The target is L-rhamnose mutarotase from Georgenia faecalis, an enzyme that interconverts the anomers of rhamnose. Its site is a largely helical surface, bound in the model by an antibody Fv. All structures and binding effects described here are computed, and none has been measured.

Target sequence: MAGELTAFMYVLEDGAGEEYDARHAQVWPEIVELMRGAGVEWYRLWRRDALVVGLMSSREPFRTTHDFLATHPVQVAWSGTMAHLFRETTDADGAPLVLREVFDLAHP

Starting antibody: VH: QVQLVQSGAEVKKPGSSVKVSCKAFGGTFSNMLISWVRQAPGQGLEWMGRILPGKGITNYAQKFQGRVTLIADKSTNTAYMELSSLRSEDTAVYYCAGWGVGKNLEPVHIWGQGTMVTVSS VL: DIQMTQSPSSLSASVGDRVTITCRASQGIKKFVAWYQQKPEKAPKSLIYATSTLHSGVPSRFSGSGSGTDFTLTISSLQPEDFATYYCQQFNTYYDTFGGGTKVEIK

The predicted pose of the binder on its target:
Amino acid sequence: MAGELTAFMYVLEDGAGEEYDARHAQVWPEIVELMRGAGVEWYRLWRRDALVVGLMSSREPFRTTHDFLATHPVQVAWSGTMAHLFRETTDADGAPLVLREVFDLAHP
Amino acid sequence: QVQLVQSGAEVKKPGSSVKVSCKAFGGTFSNMLISWVRQAPGQGLEWMGRILPGKGITNYAQKFQGRVTLIADKSTNTAYMELSSLRSEDTAVYYCAGWGVGKNLEPVHIWGQGTMVTVSS
Amino acid sequence: DIQMTQSPSSLSASVGDRVTITCRASQGIKKFVAWYQQKPEKAPKSLIYATSTLHSGVPSRFSGSGSGTDFTLTISSLQPEDFATYYCQQFNTYYDTFGGGTKVEIK
Repeated sequence: MAGELTAFMYVLEDGAGEEYDARHAQVWPEIVELMRGAGVEWYRLWRRDALVVGLMSSREPFRTTHDFLATHPVQVAWSGTMAHLFRETTDADGAPLVLREVFDLAHP
Repeated sequence: QVQLVQSGAEVKKPGSSVKVSCKAFGGTFSNMLISWVRQAPGQGLEWMGRILPGKGITNYAQKFQGRVTLIADKSTNTAYMELSSLRSEDTAVYYCAGWGVGKNLEPVHIWGQGTMVTVSS
Repeated sequence: DIQMTQSPSSLSASVGDRVTITCRASQGIKKFVAWYQQKPEKAPKSLIYATSTLHSGVPSRFSGSGSGTDFTLTISSLQPEDFATYYCQQFNTYYDTFGGGTKVEIK
């Protein structure tokens, strides 16, 4: 069963890509458990240089799921270990950088 | 070393509001999760809500929804808890607690010293 | 809303005793339980998070275990400075919930 699909992005500091990749090869098991328990059904991150693009599918709306995860103590600690790698993760309102869908072949 | 320092004791009349401050030292305020917990005399701990200062995201306990407002001021590294429509039952020590990471990227959870708020006629 | 039922509400023990405090959640909370120590007139002190992980500086005589709904804080050999009230807390949802507390008193 596919949930709501949302695309988002981050911008890393110049030169942070290798460390970013290395840390995501060792994601804490608690984070995986937290995401699954929050109803995240599908989650992938891609990187090109400083640009990271992610796709997330979840049973609840993206914003609800994101806000729950973002405020969970385990997520806060995990994000804190990587905070130095990021240049831009949110818009001016503190919301994640969600990408606007501009075309869907299934609904042209 | 991360430290949270709260504002001083307050005496308030029923129906008024109180605003308690919680200033962070030695840590990255924007990356902390700041929780507010109160304790009435002789009673246990009661969670009121939390704020993520870097993103401005708040969650409030249902009991306090509509009466509590959590605010973060990143320019002064200070969180605020405002509780309105005070009643005598709101007499308690109010704590802030900060969850985040220390210098060695270890999780830390630090409590402020508490602020006594007394609501009486 | 998740209720945390902590037991016992109080206990008497001697220095050197092994002390066990339990906390039961009204529904599954995975491993997202924290434990706190509070002495009279003092702010709480964080001991354990995620069921069994000790915060830095917490003595190794403190340990935590459990999963799902049933969680335990154990003090392997009670010291004079351990006489205090202990609280569990779940942090699995948007809303945190504390147990009612367990007062550990000197016998």

H: and L: mark the heavy and light chains, each numbered sequentially, and target residues have no prefix. At the start, the heavy chain covers Thr71, Pro73, Val76 and Ala77, while the light chain meets Glu30, Leu34, His72 and Val74. Each step tests a mutation against the baseline, the best design so far.

What does H:L105Y do in CDR-H3? It is predicted to be neutral, and the baseline stays. Leucine rests against Thr81, and the larger tyrosine keeps that contact while reaching His84. A few contacts form elsewhere, but H:Leu33, H:Leu52 and H:Ile57 lose touch with Thr71, Ala70 and Asp67, respectively. The gains and losses may simply cancel.

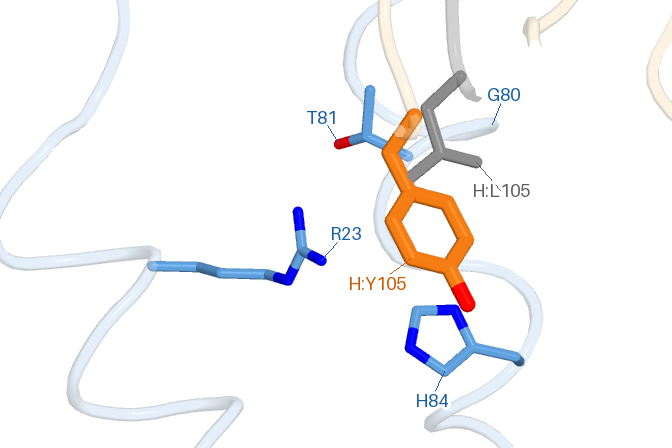
H:L105Y near Thr81 and His84, with the old side chain in gray, the new one in orange and target residues in blue. Here and below, any dashes link polar atoms that lie close in one sampled model; the description keeps to bonds found in a majority of the models.

How does L:F32M, in CDR-L1, compare? This variant is predicted to bind worse and is set aside. Phenylalanine lies against Leu34, His72 and Val74, whereas methionine misses Val74. H:Trp99 also loses its hydrogen bond to the Pro73 backbone and its contact with Val76. A broad, rigid ring probably fills this mostly nonpolar patch better than a flexible chain.

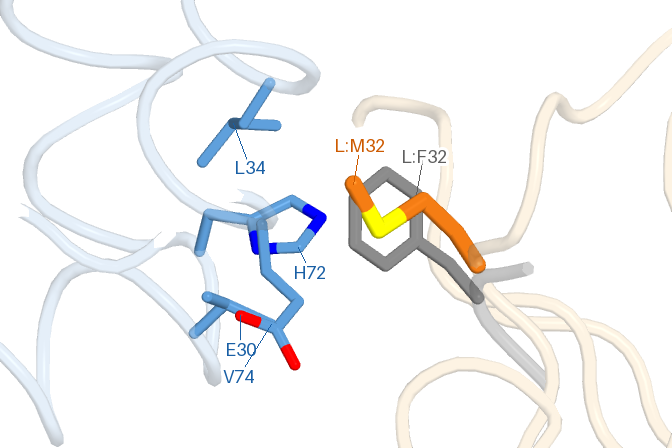
L:F32M with Leu34, His72 and Val74.

What happens one position earlier, with L:K31S? The mutation is predicted to be beneficial and enters the baseline. Lysine forms a salt bridge with Glu30. Serine gives that up and hydrogen-bonds to Glu33 through both its side chain and its backbone, while its neighbors L:Lys30 and L:Phe32 gain contacts with Gly37 and Glu33. The short polar residue seems to let the loop settle closer to the helix, which may be worth more than a salt bridge made by a long, mobile side chain.

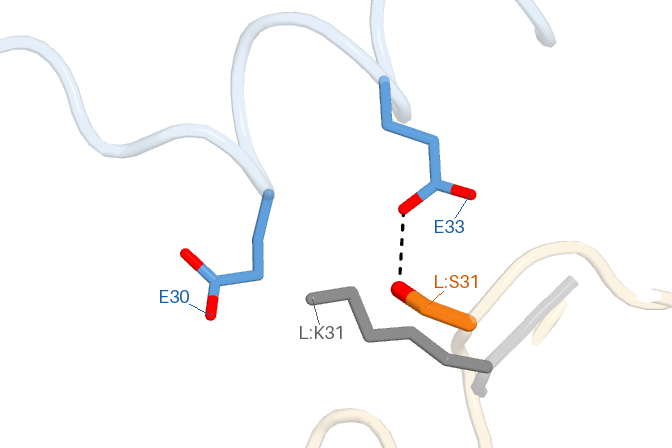
L:K31S beside Glu30 and Glu33.

What is the effect of H:L33F in CDR-H1? Predicted binding is worse, so leucine stays. Phenylalanine keeps leucine's contacts with Pro73 and Val76 and adds Thr71. However, H:Arg50 no longer packs against Thr71, H:Trp99 loses Val76, and H:Pro107 loses Ala77. The ring may gain its extra reach by crowding its neighbors.

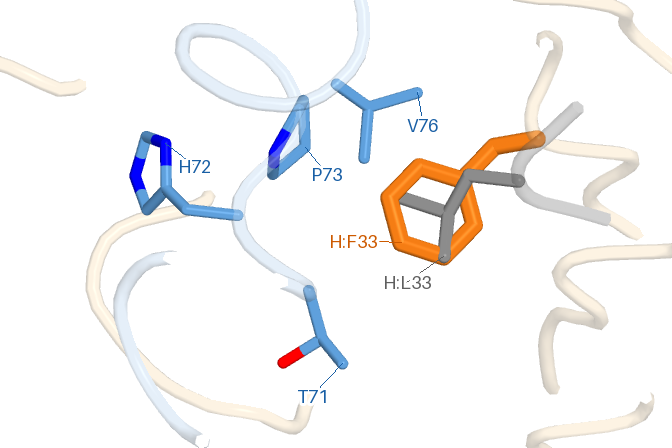
H:L33F with Thr71, Pro73 and Val76.

Back in CDR-L1, how does L:S31Y fare? It is predicted to bind far worse and is dropped. Where serine hydrogen-bonds to Glu33, the tyrosine variant yields no reliable binding arrangement, so its contacts cannot be read. Tyrosine also has a hydroxyl, but carries it on a large ring that plausibly cannot fit where serine does.

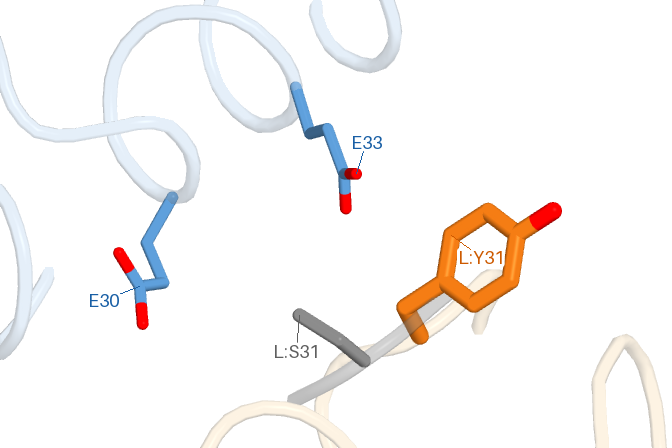
L:S31Y near Glu30 and Glu33.

What follows from H:G100R in CDR-H3? The prediction is strongly deleterious, and glycine is retained. Glycine only grazes Ala77, and arginine finds no lasting partner on the target. Meanwhile H:Arg50 loses a hydrogen bond to Thr71, H:Leu52 loses its contact with the same residue, and H:Val101 leaves Gly80. Glycine may allow a loop shape that a bulky, charged residue disturbs.

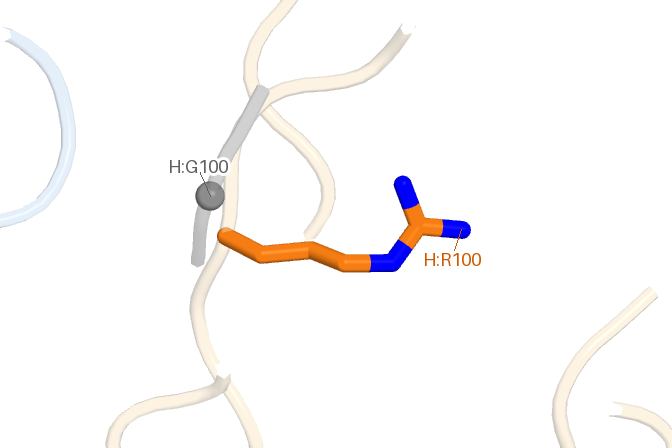
H:G100R, with no target residue close enough to be drawn.

What does L:T93I do in CDR-L3? This variant is predicted to bind much worse, leaving the baseline unchanged. Threonine makes only marginal contact with Phe68, yet with isoleucine the complex cannot be modelled with confidence. The mutation both removes a hydroxyl and adds bulk, and this step cannot separate the two.

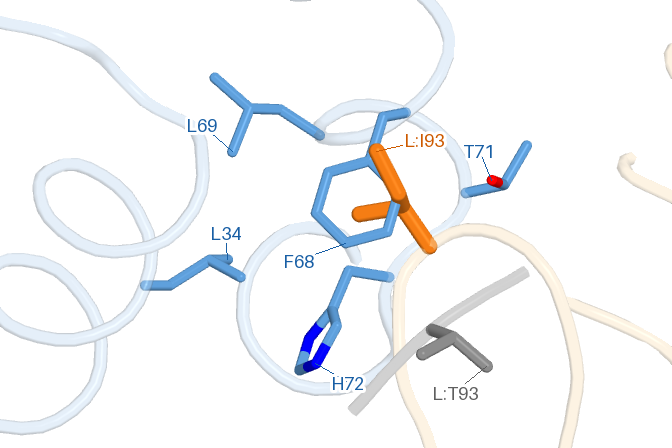
L:T93I laid onto the baseline's pose, near Phe68, Leu69, Thr71 and His72.

How does L:S31A compare with the baseline? It is predicted to be strongly deleterious, so serine remains. Alanine keeps the backbone hydrogen bond to Glu33 but cannot make the side-chain one, and H:Trp99 loses its hold on Val76 and the Pro73 backbone. Small size alone is therefore not enough. Taken together, the variants here suggest a need for a polar group placed to meet a glutamate, with serine doing this better than lysine.

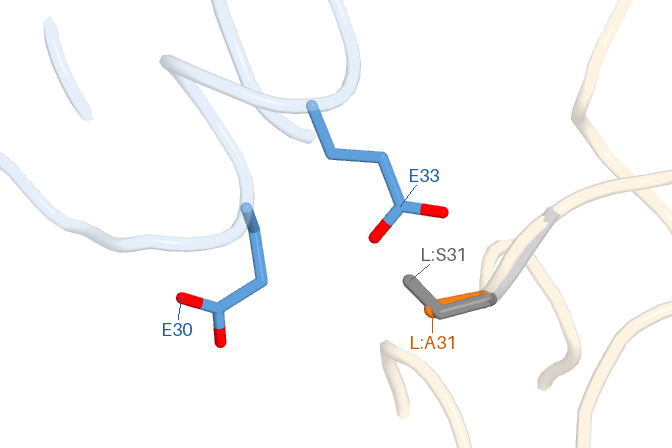
L:S31A beside Glu30 and Glu33.

What about L:T93V? Predicted binding is far worse, and the mutation is discarded. Valine has nearly the shape of threonine and brushes Phe68 just as lightly. Even so, L:Ser31 loses its backbone hydrogen bond to Glu33, and H:Trp99 loses Val76 and its bond to Pro73. Since size hardly changes, the missing hydroxyl is the likely cause, perhaps through a role in shaping the loop that the target contacts do not reveal.

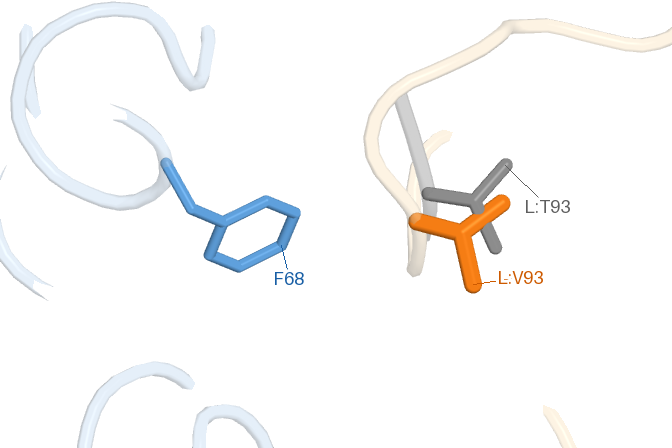
L:T93V next to Phe68.

And what happens with L:T93F? It is predicted to bind far worse, and threonine stays. The faint contact with Phe68 gives way to a complex with no dependable pose. All three nonpolar replacements do poorly whatever their size, which fits a need for threonine's polar group.

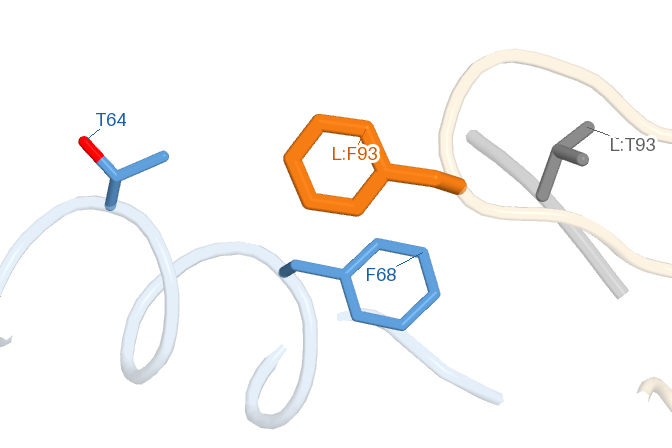
L:T93F near Thr64 and Phe68.

In CDR-H2, what is the effect of H:K55R? The change is predicted to be neutral and is not carried forward. Lysine lies just within reach of His66 and Ala70. Arginine hydrogen-bonds to His66, and H:Leu52 regains Ala70. This position may be exposed enough that a new hydrogen bond merely replaces one with water.

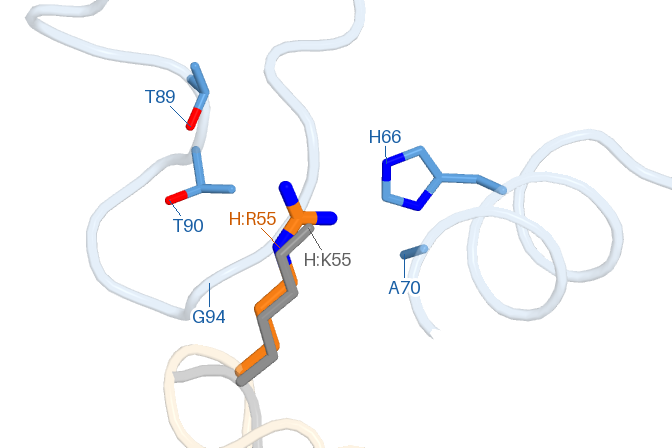
H:K55R with His66, Ala70 and Thr90.

How does H:R50T, in the same loop, fare? It is predicted to be strongly deleterious and is not kept. Arginine lies against Thr71 and hydrogen-bonds to its side chain and backbone, whereas threonine makes no persistent contact. H:Trp99 again loses Val76 and its bond to Pro73, and H:Val101 loses Ala77. The shorter side chain probably leaves a gap that loosens the surrounding interface.

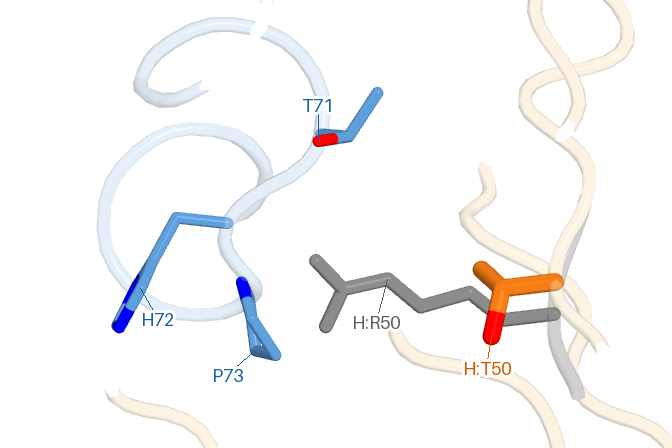
H:R50T near Thr71, His72 and Pro73.

What does H:R50G do? This variant is predicted to bind worse, so the baseline holds. Glycine has no side chain to reach Thr71, and H:Trp99 suffers the same losses, although H:Leu52 picks up Ala70. A gap is again a reasonable inference, but the contacts do not clearly explain why glycine costs less than threonine.

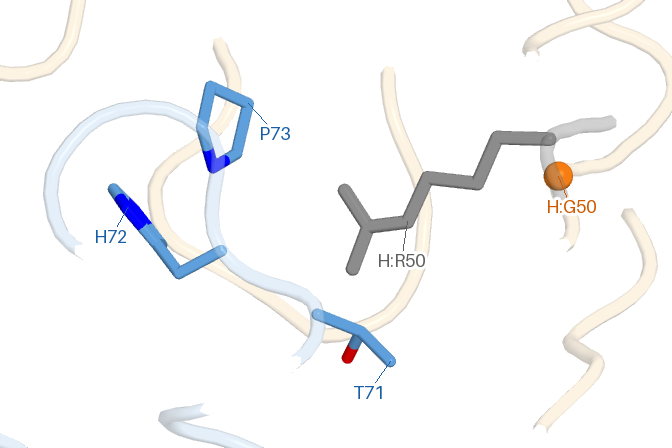
H:R50G near Thr71, His72 and Pro73.

What is the result of H:R50H? The variant is predicted to bind better and becomes the baseline. Histidine gives up arginine's hydrogen bonds but still sits against Thr71. H:Trp99 keeps its contacts, and H:Leu52 gains Ala70. Across the variants here, filling the space beside Thr71 appears to matter more than hydrogen bonding to it. A compact ring may do so without the cost of burying arginine's charge.

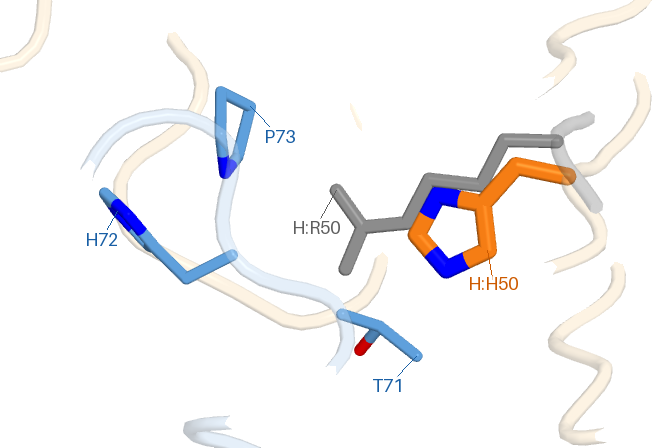
H:R50H with Thr71, His72 and Pro73.

How does H:I57L, also in CDR-H2, compare? It is predicted to bind far worse, and isoleucine stays. Isoleucine lies against Asp67 and Thr71, while the leucine variant cannot be placed reliably on the target. The two residues are isomers, so the branching of the side chain may matter, though there are no trustworthy contacts to confirm this.

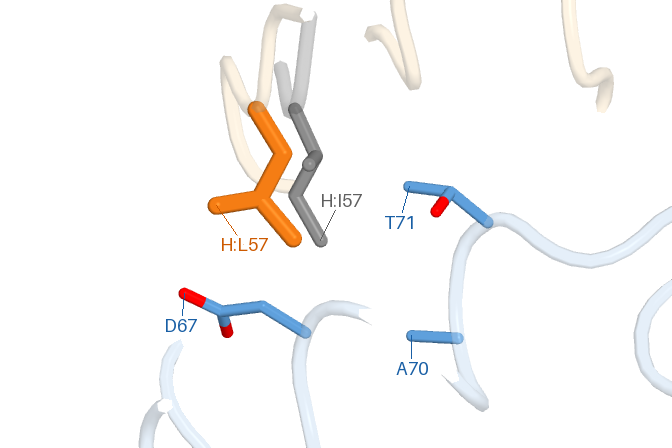
H:I57L near Asp67, Ala70 and Thr71.

The best design overall is L:K31S + H:R50H. It is predicted to bind far better than the starting antibody, and its interface is modelled with confidence.

Final antibody: VH: QVQLVQSGAEVKKPGSSVKVSCKAFGGTFSNMLISWVRQAPGQGLEWMGHILPGKGITNYAQKFQGRVTLIADKSTNTAYMELSSLRSEDTAVYYCAGWGVGKNLEPVHIWGQGTMVTVSS VL: DIQMTQSPSSLSASVGDRVTITCRASQGIKSFVAWYQQKPEKAPKSLIYATSTLHSGVPSRFSGSGSGTDFTLTISSLQPEDFATYYCQQFNTYYDTFGGGTKVEIK

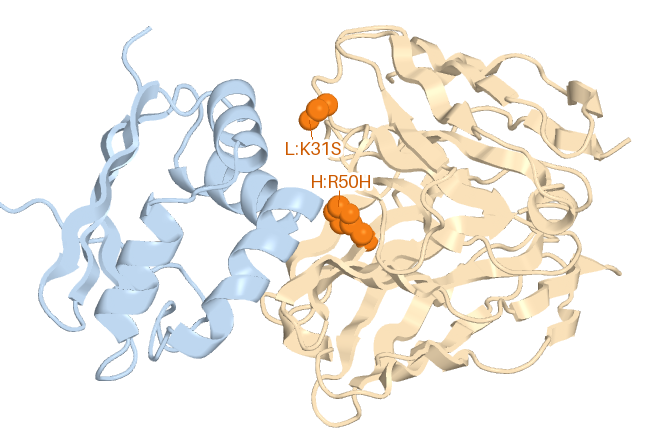
The whole final complex, with the target in pale blue, the binder in pale orange and the side chains that differ from the start as orange spheres.

For this target, the predictions favor a close fit around the stretch from Thr71 to Ala77. Thr71 is surrounded by the ring of H:His50, the aliphatic H:Leu33, H:Leu52 and H:Ile57, and the hydrogen-bonding H:Asn59. H:Trp99 covers Pro73, Val76 and Ala77, and its contacts erode in many of the poorer variants. On the light chain, the aromatic L:Phe32 and L:Phe91 lie against His72, while Glu33 is best met by the small hydroxyl side chain of L:Ser31.

The predictions also favor keeping H:Gly100 and L:Thr93, despite how little they touch the target, and they tolerate arginine at H:55 and tyrosine at H:105 without gain. They weigh against short side chains at H:50, nonpolar ones at L:93, phenylalanine at H:33, and alanine or tyrosine at L:31. Even conservative swaps, to methionine at L:32 or leucine at H:57, are predicted to weaken binding.